# Mutating a minibinder against a Burkholderia prolyl isomerase

The target was a peptidyl-prolyl cis-trans isomerase from Burkholderia multivorans, and the binder was a helical protein of 63 residues.

Target sequence: MSVITTASGLKYEDLTEGTGAEAQAGQTVSVHYTGWLTDGQKFDSSKDRNDPFAFVLGGGMVIKGWDEGVQGMKVGGVRRLTIPPQLGYGVRGAGGVIPPNATLVFEVELLAV

Starting binder: QRERAERLEEIFRIFAMALAGLYPEAREYWKRYLRAYERGDREEREEVLDELAEEFEEELEAL

The two are predicted to dock like this:
Amino acid sequence: MSVITTASGLKYEDLTEGTGAEAQAGQTVSVHYTGWLTDGQKFDSSKDRNDPFAFVLGGGMVIKGWDEGVQGMKVGGVRRLTIPPQLGYGVRGAGGVIPPNATLVFEVELLAV
Amino acid sequence: QRERAERLEEIFRIFAMALAGLYPEAREYWKRYLRAYERGDREEREEVLDELAEEFEEELEAL
């Protein structure tokens, strides 16, 4: 699998290619995810909660790196996203969880569209 | 008013994942927000954000 860097600076790599429906902007999608900082520290995981997360893709409900990076995944797929700060939580971070100017690494599994 | 609303939406994006994981009560607000978004119901979306901000004020400041 090759790492793709988009014009926005997002990097993504399909770790498992899905066989189901393709995620498109405007759809409500359901995922499991795990997020890390670049030093390997995990900061969240929906799998730890056993509670899939749903959002409207491309709707601005999640960080920009997700709205861009989940598009085109197929159900059953797993994609690693490396999200620079401008596509994540920026200079402000997220109070004690995400430091300022953090690059984020996510593994996102698309469960349904 | 506008600055507050923009900040609340930004905070909500930040916490779509973390708030739901740390505070199970917030997941119901997220579900309401999602349904309102799908219907195009802007008034309900704003109401959800206002209610979330009131209920989780201290938690949001800590994050």

The target's site combined aromatic residues (Tyr33, Phe53, Trp66, Tyr89 and Phe106) with loops around Met61 and Ala94 and the charged Arg49 and Asp51. All structures and effects on binding described here were computed, not measured at the bench. Each mutant was built from and compared with the reference, meaning the best design up to that point. Mutations always refer to the binder.

## 1. Arg13→Asn

Arg13, in helix 1, lay against the target's Gly60, Met61 and Val62. Its replacement left predicted binding about the same, and the starting design remained the reference. Asparagine only grazed that loop, suggesting that the long side chain was dispensable.

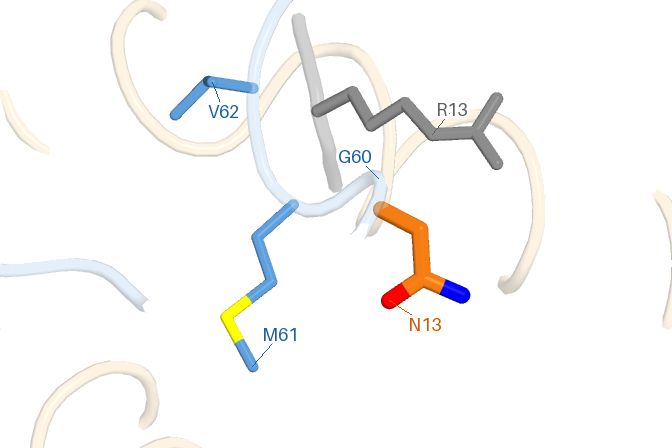
Arg13→Asn, with the old side chain gray, the new one orange, and target Gly60, Met61 and Val62 blue. The close-ups each come from a single predicted structure, whose polar contacts are dashed; the discussion ignores those that don't recur across predictions.

## 2. Ile14→Lys + Phe15→Tyr + Met17→Leu

In helix 1, Ile14 touched target Tyr89 and Ala94, Phe15 had no consistent partner, and Met17 met target Phe53, Trp66 and Phe106. The calculation favored this mutant, which became the reference.

Leu17 kept those aromatic contacts and added the target's Tyr33, while Tyr15 took over the packing that Lys14 gave up. Leucine, branched and less flexible than methionine, may have suited the aromatic pocket, but its contribution was not isolated.

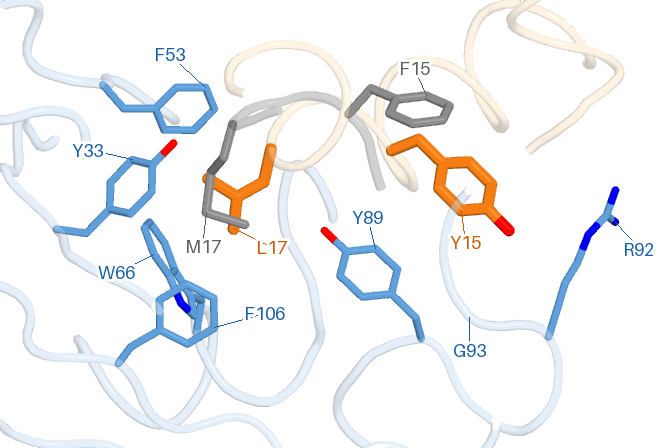
Met17→Leu and Phe15→Tyr with target Tyr33, Phe53, Trp66, Tyr89 and Phe106.

## 3. Ala16→Val + Trp30→Ile

Ala16 skimmed target Phe53 and Met61, whereas Trp30, in helix 2, rested on both and hydrogen-bonded to the target's Ala54 backbone. The pair was predicted to impair binding and was dropped. Val16 reached target Val62, but Ile30 lost the hydrogen bond and most of the packing, probably the costlier change.

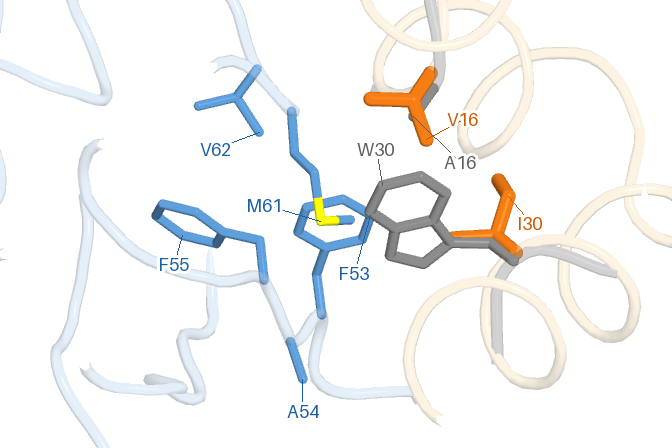
Trp30→Ile and Ala16→Val with target Phe53, Ala54, Met61 and Val62.

## 4. Lys31→Glu + Tyr37→Phe

On helix 2, Lys31 formed a salt bridge with target Asp51, and Tyr37 leaned on target Val56 and Met61. This mutant was disfavored by the calculation and set aside. Phe37 preserved the ring's contacts, but Glu31 lost the bridge. Reversing the charge near an aspartate was the likelier cause.

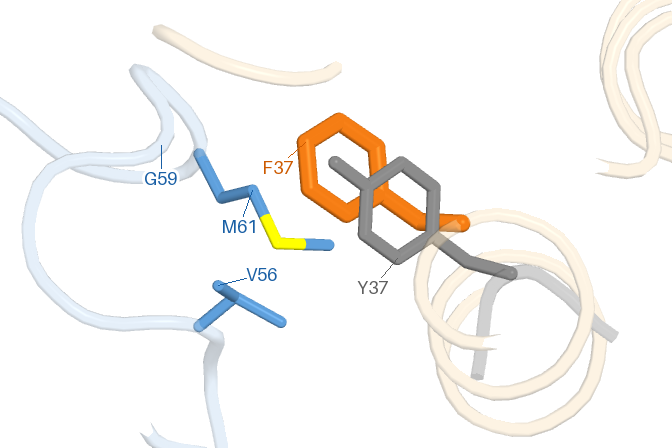
Tyr37→Phe beside target Val56, Gly59 and Met61.

## 5. Arg13→His + Leu34→Phe

In the reference, Arg13 hydrogen-bonded to the target's Gly59 backbone and touched its Gly60 and Met61. Leu34, in helix 2, sat against target Ala54, Phe55 and Met61. Predicted binding weakened, so neither mutation was kept.

His13 retained only target Met61, while Phe34 added target Thr28 and Val56, and binder Glu38 stopped packing against Thr28. The larger ring may have crowded its neighbors despite touching more of the target.

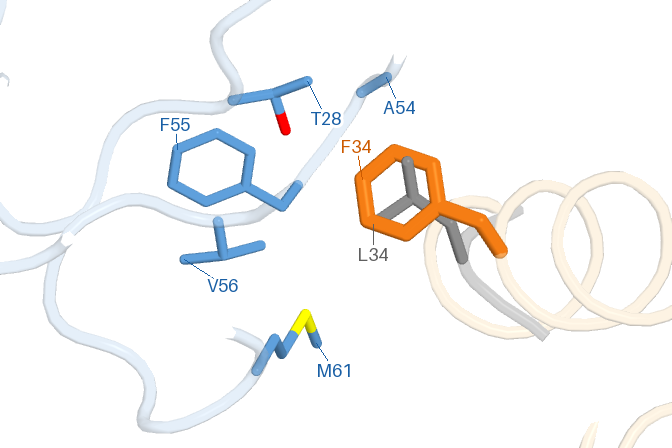
Leu34→Phe among target Thr28, Ala54, Phe55, Val56 and Met61.

## 6. Arg13→Asn + Leu63→Val

Arg13 engaged the target's Gly59–Met61 stretch, and the terminal Leu63 made a backbone hydrogen bond to target Arg92. The calculation showed no clear preference, and the reference stood. Asn13 still touched target Met61, and Val63 kept the bond, as expected of a main-chain interaction.

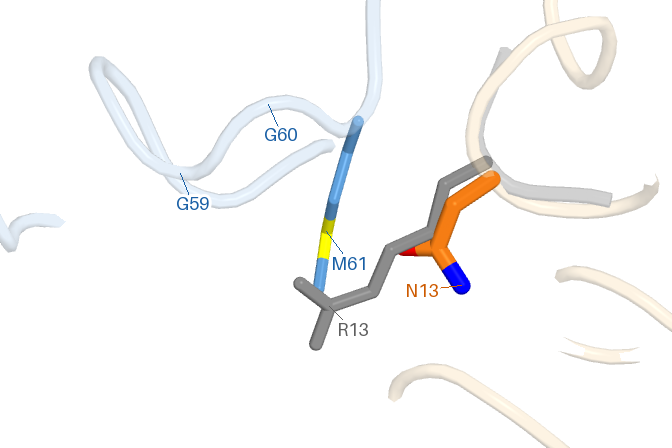
Arg13→Asn beside target Gly59, Gly60 and Met61.

## 7. Arg13→Asn

Arg13, with its hydrogen bond to target Gly59, was next replaced alone. Predicted binding was essentially unchanged, and arginine stayed. Asn13 contacted only target Met61, so the lost bond apparently mattered little, perhaps because water could satisfy the same groups.

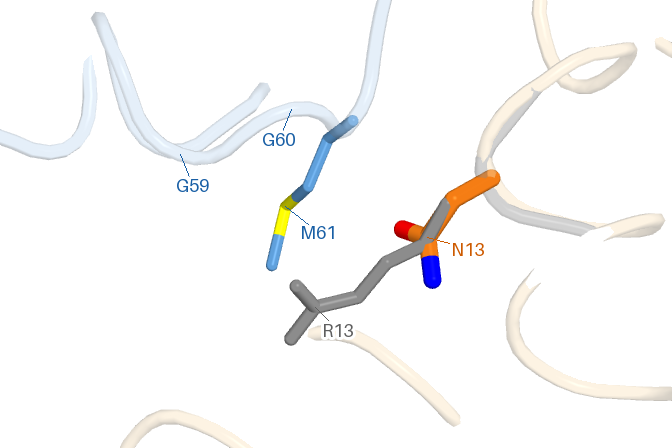
Arg13→Asn with the target's Gly59–Met61 loop segment.

## 8. Trp30→Val

Trp30 spanned target Phe53 and Met61 while bonding to the target's Ala54 backbone. Valine was predicted to impair binding and was rejected. It reached only Phe53, and binder Arg27 lost its salt bridge to target Asp51, as also happened in mutant 3. Small branched side chains apparently could not replace the indole's broad surface and hydrogen-bond donor.

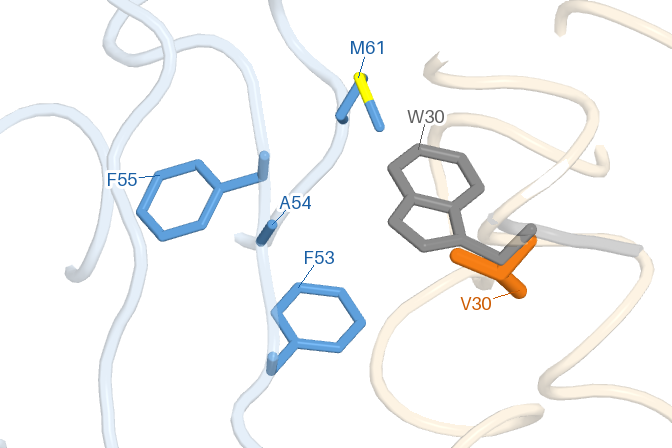
Trp30→Val with target Phe53, Ala54, Phe55 and Met61.

## 9. Tyr15→Phe

Tyr15 lay against target Tyr89 and Ala94. Restoring phenylalanine was neutral in the calculation, and tyrosine was retained. Phe15 still met Tyr89, suggesting that the hydroxyl was not the main source of mutant 2's gain.

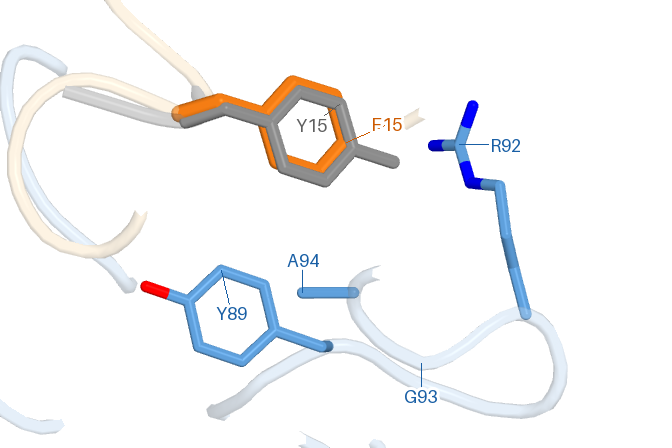
Tyr15→Phe near target Tyr89, Arg92, Gly93 and Ala94.

## 10. Tyr33→His

The binder's Tyr33, in helix 2, only brushed target Met61. The calculation disfavored histidine, which was discarded. His33 had no lasting target contact, and binder Glu38 lost its packing against target Thr28. These small changes did not clearly explain the result.

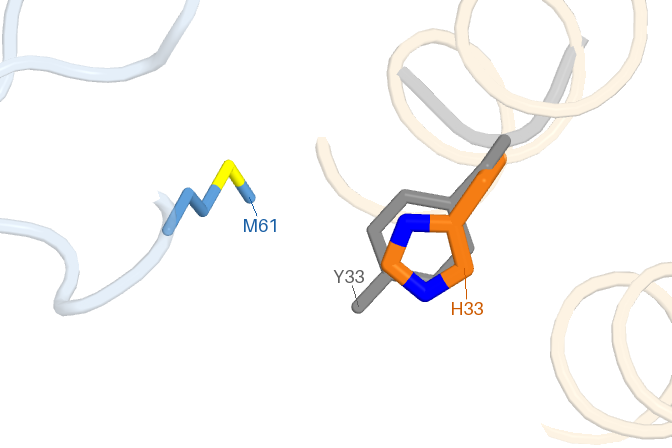
Binder Tyr33→His beside target Met61.

## 11. Arg27→Tyr + Tyr37→Trp + Glu38→His

Along helix 2, Arg27 paired with target Asp51 while lying against the target's like-charged Arg49. Tyr37 touched target Val56 and Met61, and Glu38 hydrogen-bonded to target Thr28. The combination was predicted to impair binding severely and was abandoned.

Tyr27 traded the salt bridge for packing against target Asp51 and Phe53 and a hydrogen bond to the target's Pro52 backbone. Trp37 and His38 kept their predecessors' partners. The lost charge pair was a plausible cause, though not an isolated one.

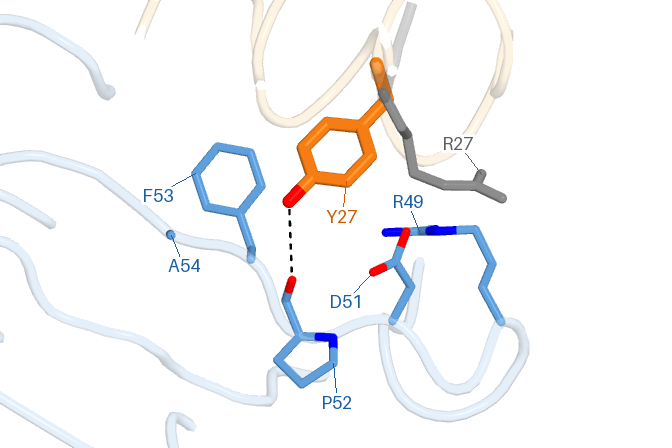
Arg27→Tyr with target Arg49, Asp51, Pro52 and Phe53.

## 12. Ala18→Ile + Glu47→Arg

Ala18, in helix 1, scarcely reached target Tyr89 and Ala94, and Glu47, in helix 3, had no regular target partner. The calculation strongly favored this mutant, and both mutations entered the reference.

Ile18 nestled against target Tyr89, Ala94, Val97 and Ile98, while Arg47 remained off the interface. Covering a hydrophobic patch beyond alanine's reach probably drove the gain, although an indirect effect of Arg47 could not be excluded.

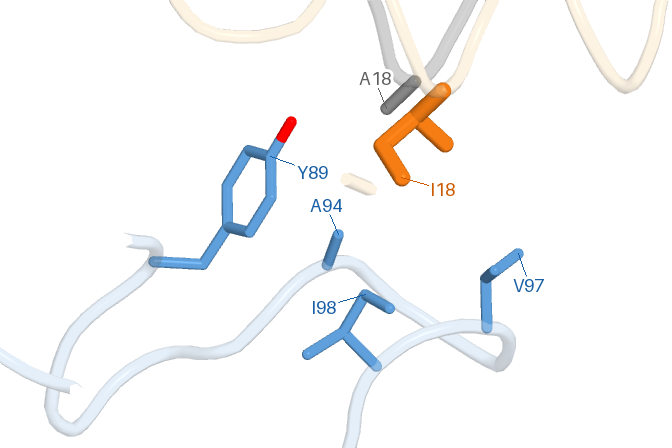
Ala18→Ile among target Tyr89, Ala94, Val97 and Ile98.

## 13. Ala16→Ser

Ala16, in helix 1, made only glancing contact with target Phe53 and Met61. Serine was predicted to improve binding and was carried forward. It hydrogen-bonded to the Met61 backbone, and binder Arg13 gained packing against target Gly60. The hydroxyl likely satisfied a backbone polar group while adding little bulk.

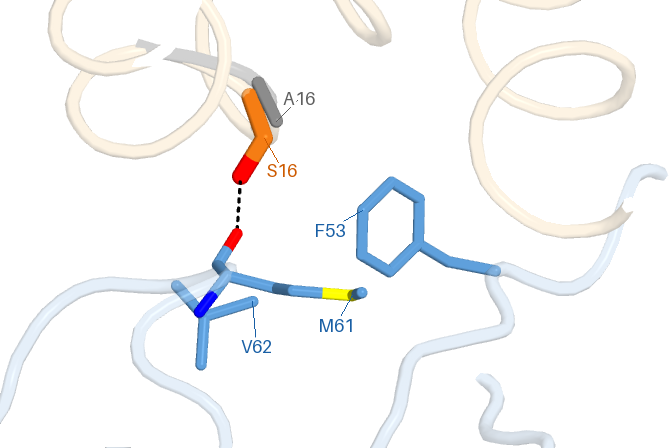
Ala16→Ser beside target Phe53, Met61 and Val62.

## 14. Tyr37→Val + Leu63→Val

Tyr37 covered target Val56 and Met61, and Leu63 bonded through its backbone to target Arg92. Predicted binding hardly moved, leaving the reference in place. Val37 lost contact, and Val63 bonded to the target's Gly95 backbone instead. New packing of binder Tyr33 against target Met61, and binder Leu34 against target Thr28, may have compensated.

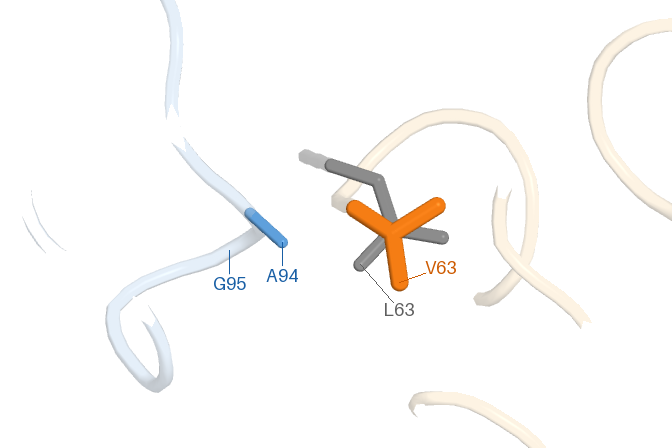
Leu63→Val near target Ala94 and Gly95.

## 15. Ser16→Leu + Leu17→Glu + Glu61→Tyr

Ser16 bonded to target Met61, Leu17 sat among target Tyr33, Phe53 and Trp66, and Glu61, in helix 3, grazed target Arg92. The mutant was heavily disfavored by the calculation and was not kept.

Neither Leu16 nor Tyr61 held a target contact. Glu17 touched target Phe53 and hydrogen-bonded to target Tyr89, but lost the other rings. Placing a carboxylate in a nonpolar pocket and removing serine's bond probably both hurt.

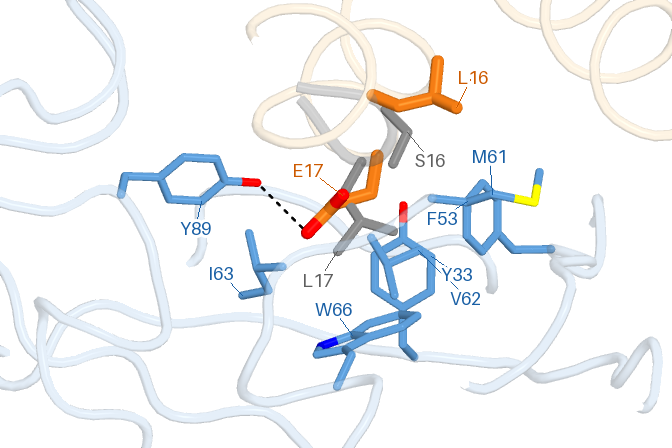
Leu17→Glu and Ser16→Leu with target Tyr33, Phe53, Met61, Trp66 and Tyr89.

## 16. Leu63→Met

Leu63 held target Arg92 through a backbone hydrogen bond. The calculation was indifferent to methionine, so leucine remained. Met63 merely skimmed the target's Arg92–Gly95 stretch, suggesting that the terminal bond contributed little.

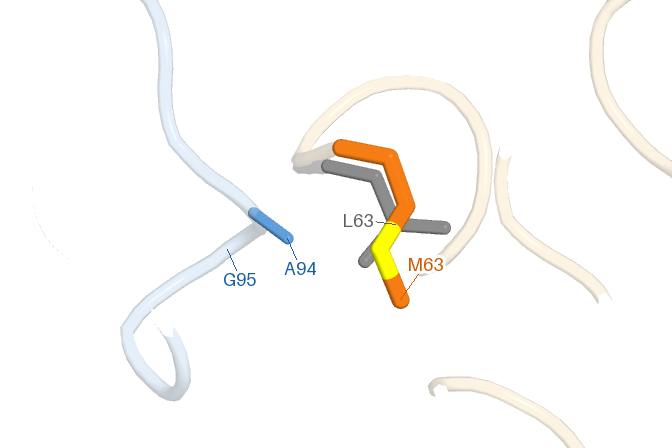
Leu63→Met near target Ala94 and Gly95.

## 17. Arg13→Met + Ser16→Ile + Gly21→Gln

Arg13 and Ser16 bonded to the target backbone at Gly59 and Met61, respectively, while Gly21, also in helix 1, lightly touched target Asp44 and Arg49. Predicted binding fell sharply, and the reference was retained.

Both bonds vanished, and Ile16 met target Phe53 while binder Ala20 lost it. Gln21 bonded to the target's Phe43 backbone and touched its Asp44. Since position 13 had tolerated asparagine, added bulk at 16 or 21 was the likelier problem.

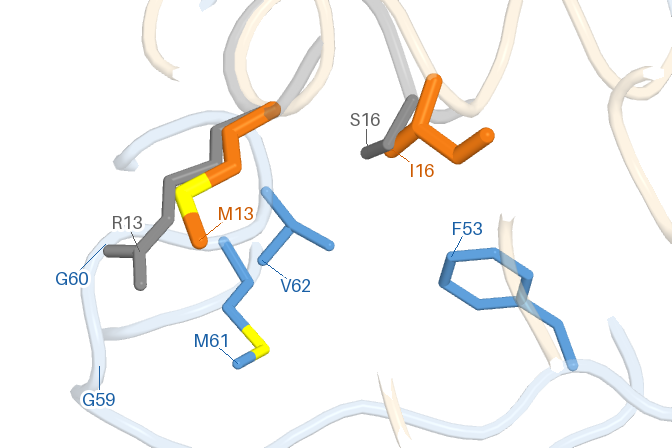
Arg13→Met and Ser16→Ile with target Phe53 and Gly59–Val62.

## 18. Arg13→Phe + Leu34→Phe + Leu63→Ser

Arg13 lay along target Gly59–Met61, Leu34 met target Ala54, Phe55 and Met61, and Leu63 bonded to target Arg92. The calculation strongly disfavored the combination, which was dropped. The binder could not be placed reliably, so no contacts could explain the result. Phe34 had also appeared in disfavored mutant 5, but was never tested alone.

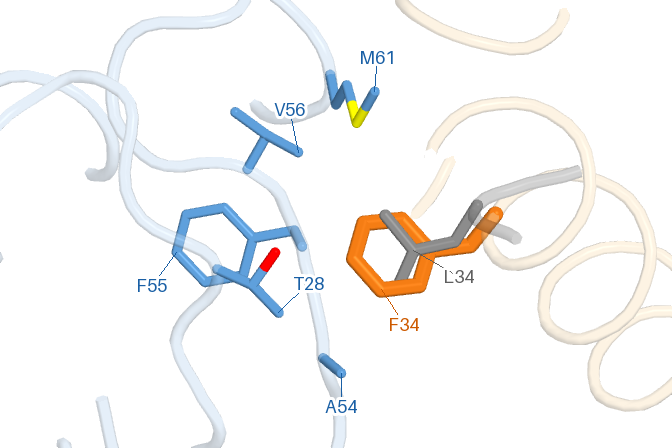
Leu34→Phe with target Thr28, Ala54, Phe55, Val56 and Met61.

## What this target wants from a binder

The best design was mutant 13, carrying Ile14→Lys + Phe15→Tyr + Ala16→Ser + Met17→Leu + Ala18→Ile + Glu47→Arg. It was predicted to bind far better than the starting binder, with a confidently modelled interface.

Final binder: QRERAERLEEIFRKYSLILAGLYPEAREYWKRYLRAYERGDREERERVLDELAEEFEEELEAL

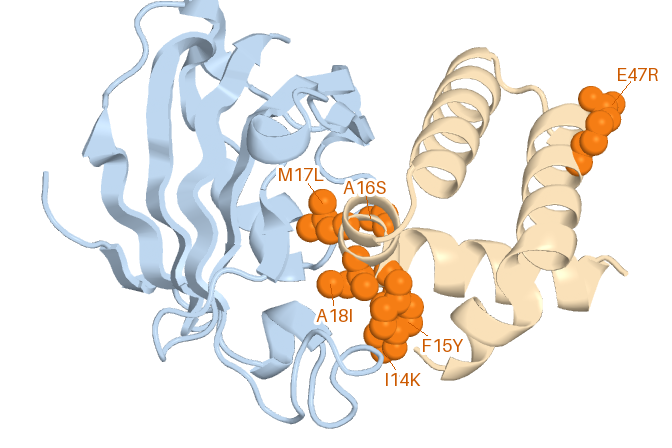
The final complex, with the target pale blue, the binder pale orange, and side chains that differ from the start as orange spheres.

On binder helix 1, the predictions favored leucine at 17 for the aromatic pocket, isoleucine at 18 for the patch around target Val97, and a small hydrogen-bonding serine at 16 for the target's Met61 backbone. On helix 2, they favored keeping the broad Trp30, Tyr33 and the aliphatic Leu34, with positive charges at 27 and 31 facing target Asp51. Binder positions 13, 15, 37 and 63 tolerated some substitution.

Single mutations argued against shrinking Trp30 or putting histidine at 33. Less directly, the predictions for combined mutations argued against bulk at 16, a negative charge at 17, phenylalanine at 34, and losing either salt bridge to target Asp51.